Substitutions in a minibinder against a YlbF family regulator

The target is a YlbF family regulator from Bacillota, possibly just one domain of it. The site is mostly helical, with hydrophobic and aromatic side chains set among charged and polar ones.

Target sequence: MSAEIMEKANELAAAIAESPELADMREKEKEMNQNPEAVVIINEFREKQQQVYDIQMRGEEIDDNDKQDIAAIESKMNSNPAIRSYIEASEKFENLLRSVNLIVSKAIAGEQGCGCGPNGMADCGPECGTECGSGCGCS

The starting minibinder, 91 residues long: MSREFRLSEASDQLKDVARNSRNAQEFADGFERVLDEFFFPNSPDVRRARRFVRRQARENDDPREVILALQQFARGFADLTLRMLIFRMLI

Co-folded model of the target and the binder:
Amino acid sequence: MSAEIMEKANELAAAIAESPELADMREKEKEMNQNPEAVVIINEFREKQQQVYDIQMRGEEIDDNDKQDIAAIESKMNSNPAIRSYIEASEKFENLLRSVNLIVSKAIAGEQGCGCGPNGMADCGPECGTECGSGCGCS
Amino acid sequence: MSREFRLSEASDQLKDVARNSRNAQEFADGFERVLDEFFFPNSPDVRRARRFVRRQARENDDPREVILALQQFARGFADLTLRMLIFRMLI
């Protein structure tokens, strides 16, 4: 096992654990769980999940009223500020992790650095940061 | 790409996988591919979902029964986006 790689992996794990993205996600989860309106909506979701499961286990199809209930629950979740904030914070943290994973994947494939070319790299793609220089130094 | 567009695309792909899988192993493979595209593979709920589906597919070849078991398992997920997407798979 490469000792240097494992040391760097532990340093990365520590940085992720201390990241503002993770802290924000955990804070929003706590705020959501303390929000009575959010808790009601999440319980409605859980109850509808059980109802739909019971119907489908019997080999039956859900009806239009069930579909309308599901759409209403989705709308409530997107409209509740505490739930929406949690979902958004979760997505930001996930995007951070996906970015880290992409850096490792590019190194394995030999695609080190950003694919940014010289000036005119307004077309720097998702694989490259916004501050690429000549030869690309994505940050 | 907006959050709503990504979620709509993920939902459509999961419904496609659910509808078109001929056996549980095909479902497990397709489910994993959609998760890899739209989620971080090692997030806790994604890992639990992937592991659960692989285990269920070894014990049951009917993709519908695997999906229903997954939907019941996912009711405890903290990732509300993933939980909703799994819930909608047969709808």

All structures and effects on binding here come from computation, not from experiment. Each mutant is compared with the parent, meaning the best design up to that point, and every substitution is in the binder.

1. R83Y+F87W is predicted to weaken binding sharply. Both positions are in helix 5. Tyr83 keeps the arginine's contacts with target Phe45 and Gln49 and removes a positive charge near target Arg46. Trp87 keeps the phenylalanine's packing and adds a hydrogen bond to target Glu74. Binder Leu68 and Arg75 lose some packing, but the contacts hardly explain so large a drop.

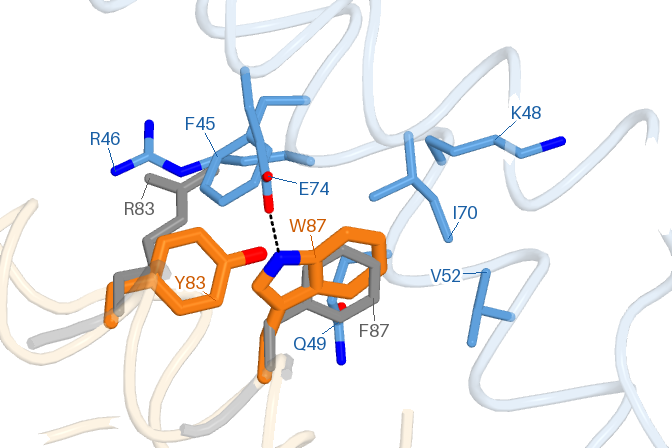
R83Y and F87W beside target Phe45, Gln49, Val52 and Glu74, with old side chains gray, new ones orange and target residues blue. These views use one predicted model apiece and draw its polar contacts as dashes; some don't hold up in repeat predictions, and the text doesn't count them.

2. Q72F+R83Y is also predicted to weaken binding. In helix 4, Phe72 still lies against target Tyr53 but cannot make the glutamine's hydrogen bond to target Gln50. This time Tyr83 lacks the hydrogen bond to target Gln49. Losing these polar contacts may be the cost.

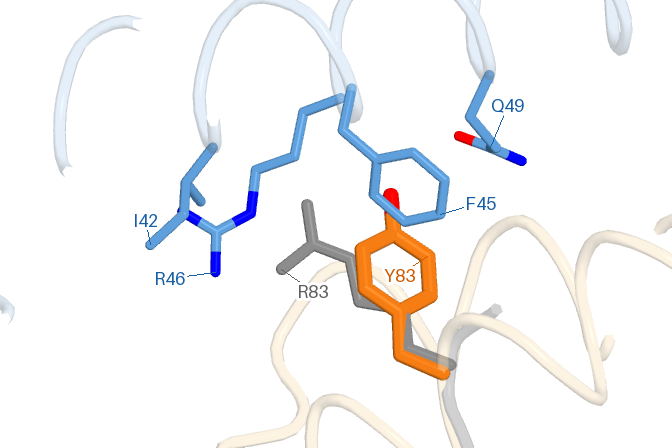
R83Y with target Ile42, Phe45, Arg46 and Gln49.

3. With L80R+F87W, predicted binding is much weaker. Leu80, in helix 5, sits among target Met32, Met77, Tyr86 and Ile87, whereas Arg80 reaches only Tyr86. Trp87 loses target Lys48 and Ile70. A charge probably suits the leucine's hydrophobic pocket poorly, though the tryptophan may share the blame.

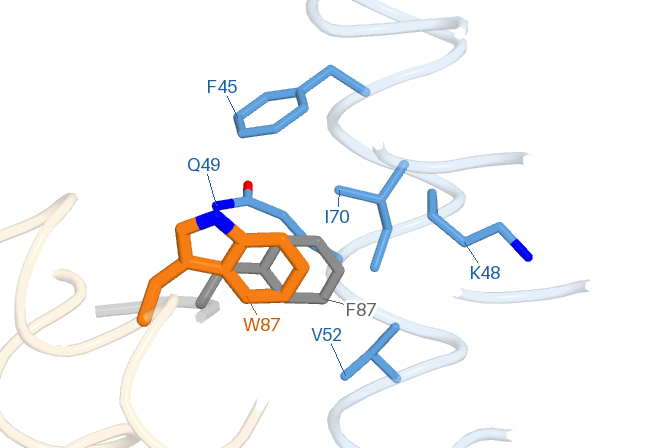
F87W among target Phe45, Lys48, Gln49, Val52 and Ile70.

4. F40D+L80T is predicted to weaken binding greatly, and the complex cannot be modelled reliably. The parent's Phe40, in a loop, rests against target Glu94, Leu97 and Asn101. Aspartate would bring a negative charge near that glutamate, while threonine is smaller and more polar than the leucine it replaces. Either could be responsible.

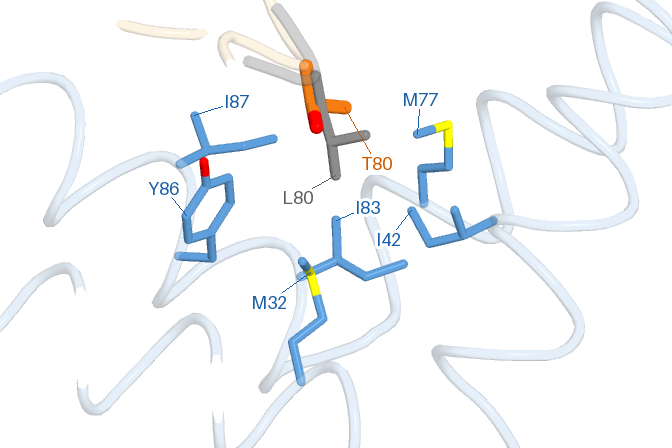
L80T with target Met32, Met77, Tyr86 and Ile87.

5. A large predicted loss of binding follows from F40D+R83K. Asp40 touches target Leu97 and Arg98, but it sits close to target Glu94, which likely repels it, and the backbone hydrogen bond to that residue is gone. Lys83 keeps target Phe45 but loses the arginine's packing and hydrogen bond with target Gln49.

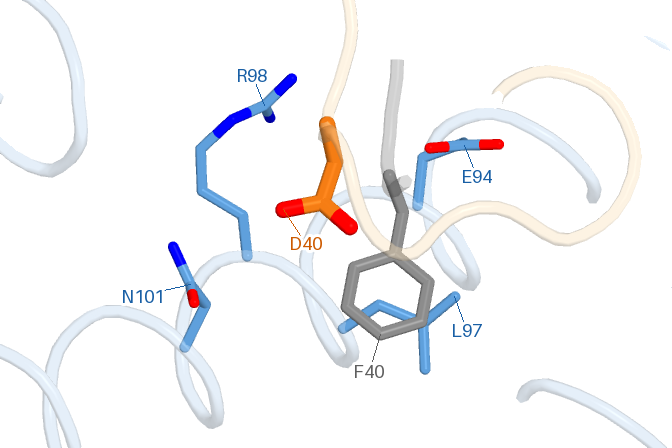
F40D near target Glu94, Leu97, Arg98 and Asn101.

6. E37I+L80A is predicted to weaken binding severely and yields no trustworthy model of the complex. Binder Glu37, in helix 2, has a backbone hydrogen bond to target Arg98 in the parent. Ala80 would leave much of the leucine's pocket empty, a plausible cause, although Ile37 cannot be ruled out.

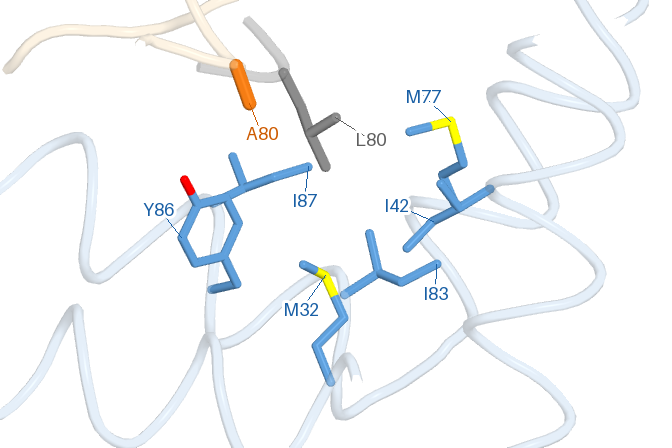
L80A with target Met32, Met77, Tyr86 and Ile87.

7. F40S+R51E is predicted to strengthen binding. Ser40 keeps the backbone hydrogen bond to target Glu94 and touches target Leu97 and Arg98. Binder Pro41 now meets target Asn101, and binder Ser43 hydrogen-bonds to target Glu94, so a small neutral residue may let the loop settle better. Position 51, in helix 3, has no lasting target contact before or after, but an indirect contribution is possible. This mutant becomes the parent.

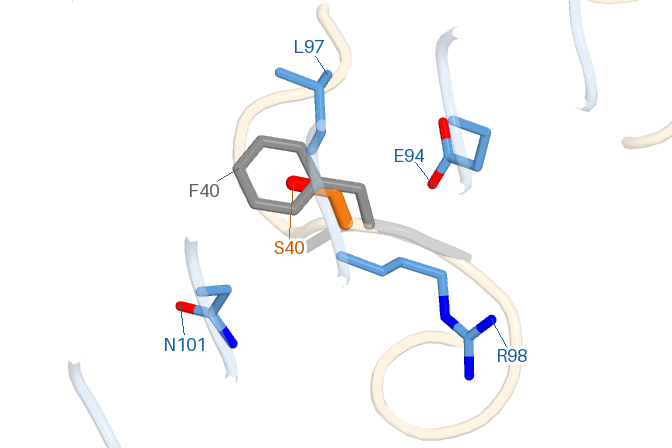
F40S beside target Glu94, Leu97, Arg98 and Asn101.

8. F39W+S40K is predicted to weaken binding markedly. Phe39 lies against target Glu94, while the larger Trp39 only grazes it. Lys40 retains the backbone hydrogen bond but loses target Leu97 and Arg98, perhaps repelled by the arginine. Binder Pro41 lets go of target Asn101, and binder Arg3 loses its salt bridge to target Glu91.

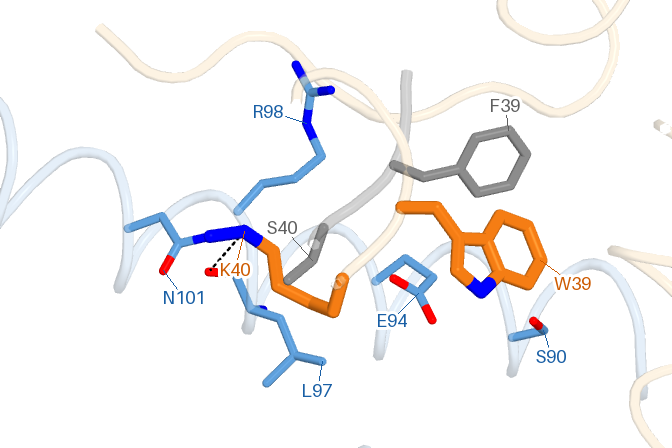
F39W and S40K near target Glu94, Leu97 and Arg98.

9. R3F+M84R leaves predicted binding essentially unchanged. In helix 1, Phe3 trades the salt bridge with target Glu91 for packing on target Ile87. In helix 5, Arg84 keeps the methionine's contact with target Phe45 and gains target Met77, a salt bridge to target Glu74 and a hydrogen bond to target Asn78. Gains and losses may cancel, and the parent stays.

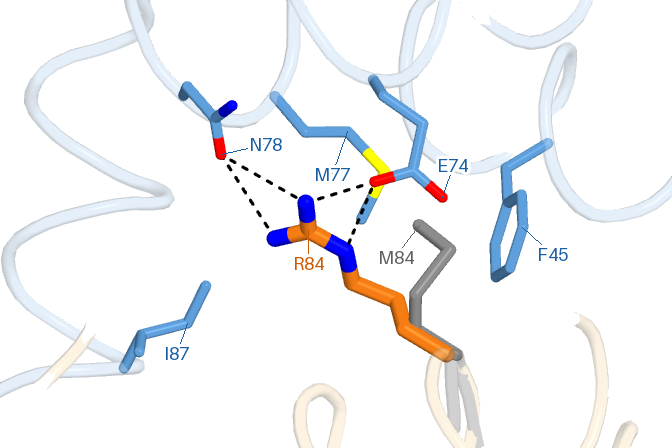
M84R with target Phe45, Glu74, Met77 and Asn78.

10. For L68V+F87R, the prediction is far weaker binding, with no dependable placement on the target. The parent's Leu68, in helix 4, covers target Tyr53, Gln56 and Met57, which a shorter valine may not reach. Arg87 would put a charge against the hydrophobic target Phe45, Val52 and Ile70, and near target Lys48.

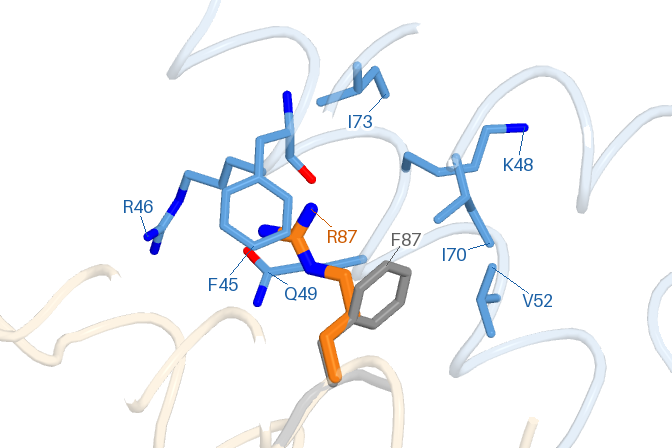
F87R laid onto the parent's pose, with target Phe45, Lys48, Val52 and Ile70.

11. R6D+S40L is predicted to weaken binding substantially. In this parent, Arg6 of helix 1 forms a salt bridge with target Glu91, despite lying near target Arg98; Asp6 makes no stable contact. Leu40 touches target Glu94 and Arg98 but loses the backbone hydrogen bond. Binder Glu37, Phe39 and Pro41 also lose contacts, suggesting that the loop shifts.

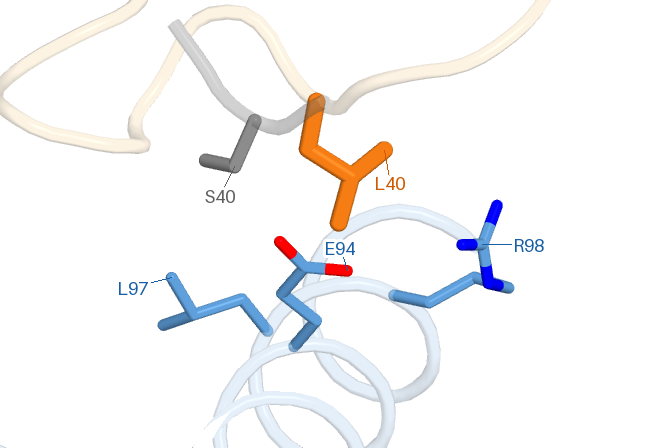
S40L beside target Glu94, Leu97 and Arg98.

12. Binding is predicted to strengthen with R75F+D79N. In helix 4, Phe75 gives up the arginine's hydrogen bonds to target Arg46 and Gln50, but keeps the packing on those residues and Gln49 and extends it to target Tyr53. Binder Gln72 gains a hydrogen bond to that tyrosine. Asn79, in a loop, only brushes target Tyr86 and Glu94. Each substitution removes a likely repulsion, Arg75 with target Arg46 and Asp79 with target Glu94, so either or both could account for the gain. This mutant is the new parent.

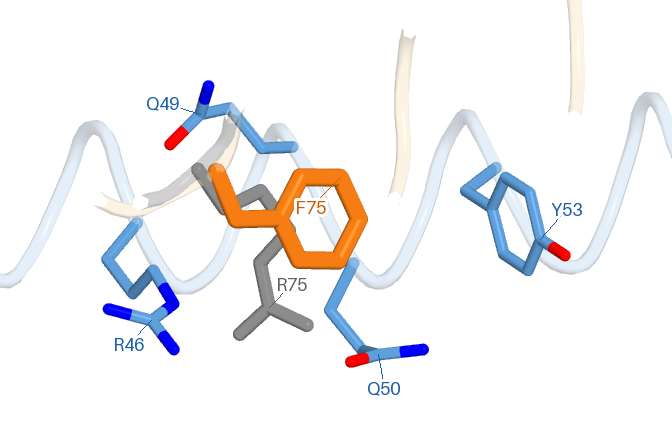
R75F against target Arg46, Gln49, Gln50 and Tyr53.

13. F39D+R88H is predicted to weaken binding considerably. Asp39 replaces aromatic packing on target Glu94 with a like charge, and binder Ser43 loses its hydrogen bond there. In helix 5, His88 still hydrogen-bonds to target Glu74 but lacks the arginine's salt bridge. Both changes look electrostatically unfavorable.

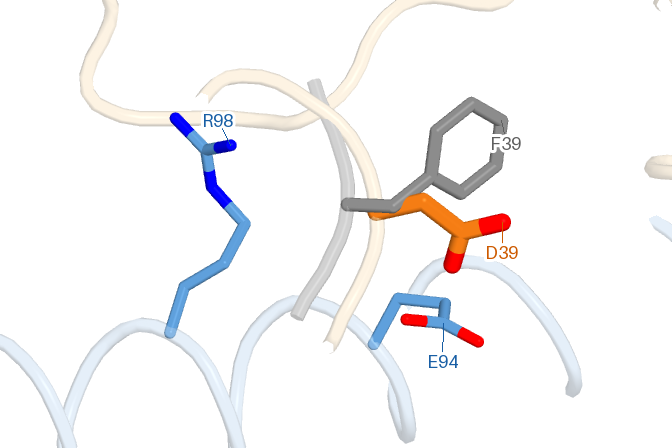
F39D near target Glu94 and Arg98.

14. Predicted binding falls steeply with A78M+T81H. Met78, in the loop before helix 5, keeps the alanine's backbone hydrogen bond to target Tyr86. His81 presses against target Ile87, which the threonine only skims, and against Glu91. Meanwhile binder Leu80 loses target Ile42 and Met77, so the added bulk may unseat it.

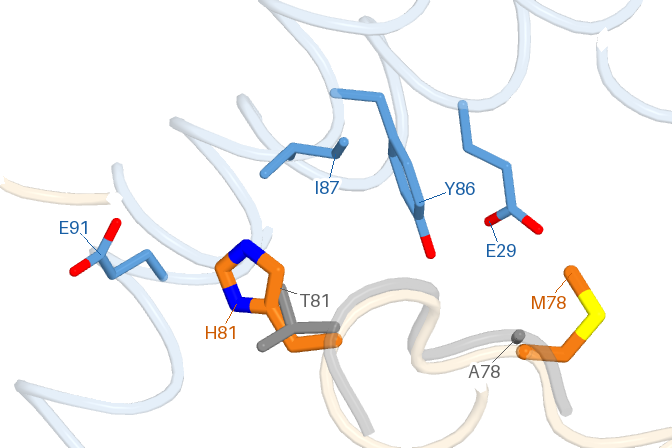
A78M and T81H with target Glu29, Tyr86, Ile87 and Glu91.

15. R64T+Q72E is predicted to weaken binding by a wide margin. In helix 4, Thr64 loses the arginine's hydrogen bond to the backbone of target Gln56. Glu72 preserves the glutamine's packing and hydrogen bond with target Tyr53, but binder Leu68 slips off that ring. The shorter reach at 64 or the new charge at 72 could be the cause.

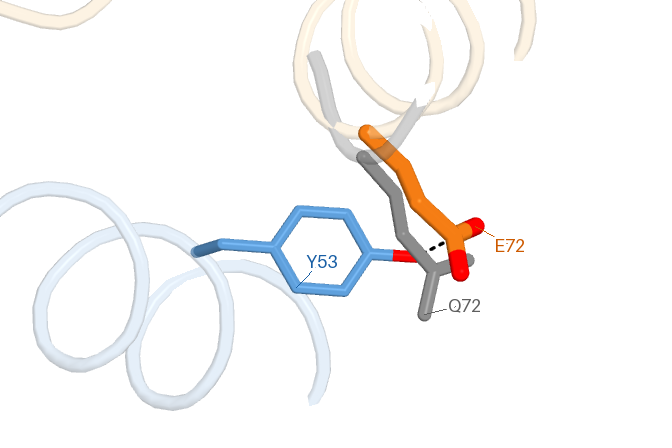
Q72E beside target Tyr53.

16. L80I+I91M is predicted to weaken binding. Ile80 holds target Met32, Tyr86 and Ile87 but loses Ile42 and Met77. At the binder's C-terminus, Met91 keeps target Ile62 and adds Ile70. Since position 91 gains contact, isoleucine's different branching at 80 seems the likelier cause.

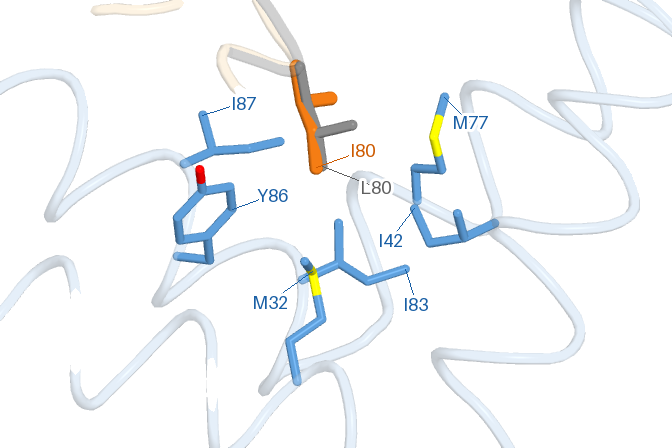
L80I among target Met32, Ile42, Met77, Tyr86 and Ile87.

The best design overall is mutant 12, which carries F40S+R51E+R75F+D79N. It is predicted to bind much more strongly than the starting design, and its interface is modelled with confidence.

Final sequence: MSREFRLSEASDQLKDVARNSRNAQEFADGFERVLDEFFSPNSPDVRRAREFVRRQARENDDPREVILALQQFAFGFANLTLRMLIFRMLI

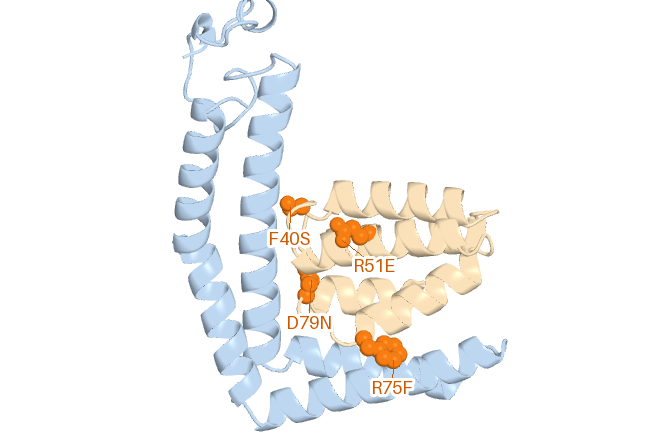
The final complex, with the target pale blue, the binder pale orange and side chains that differ from the start as orange spheres.

Substitutions were only tested in pairs, so preferences at single positions are inferences. The predictions favor a hydrophobic center, with binder Leu80 among target Met32, Ile42, Met77, Tyr86 and Ile87, and binder Phe87 against target Phe45, Val52 and Ile70. Every mutant that changes either fares worse, even with isoleucine at 80 or tryptophan at 87. Around target Tyr53 they favor binder Leu68, a neutral hydrogen-bonding Gln72 and an aromatic Phe75.

For polar contacts, the predictions favor binder arginines at 64, 83 and 88, facing target Gln56, Gln49 and Glu74 respectively. Near target Glu94 they favor binder Phe39, a small neutral Ser40 and an uncharged residue at 79. Binder positions 3 and 84 tolerate phenylalanine and arginine, at least together. The things to avoid are acidic side chains near target Glu94, charges in the hydrophobic pockets and extra bulk beside binder Leu80.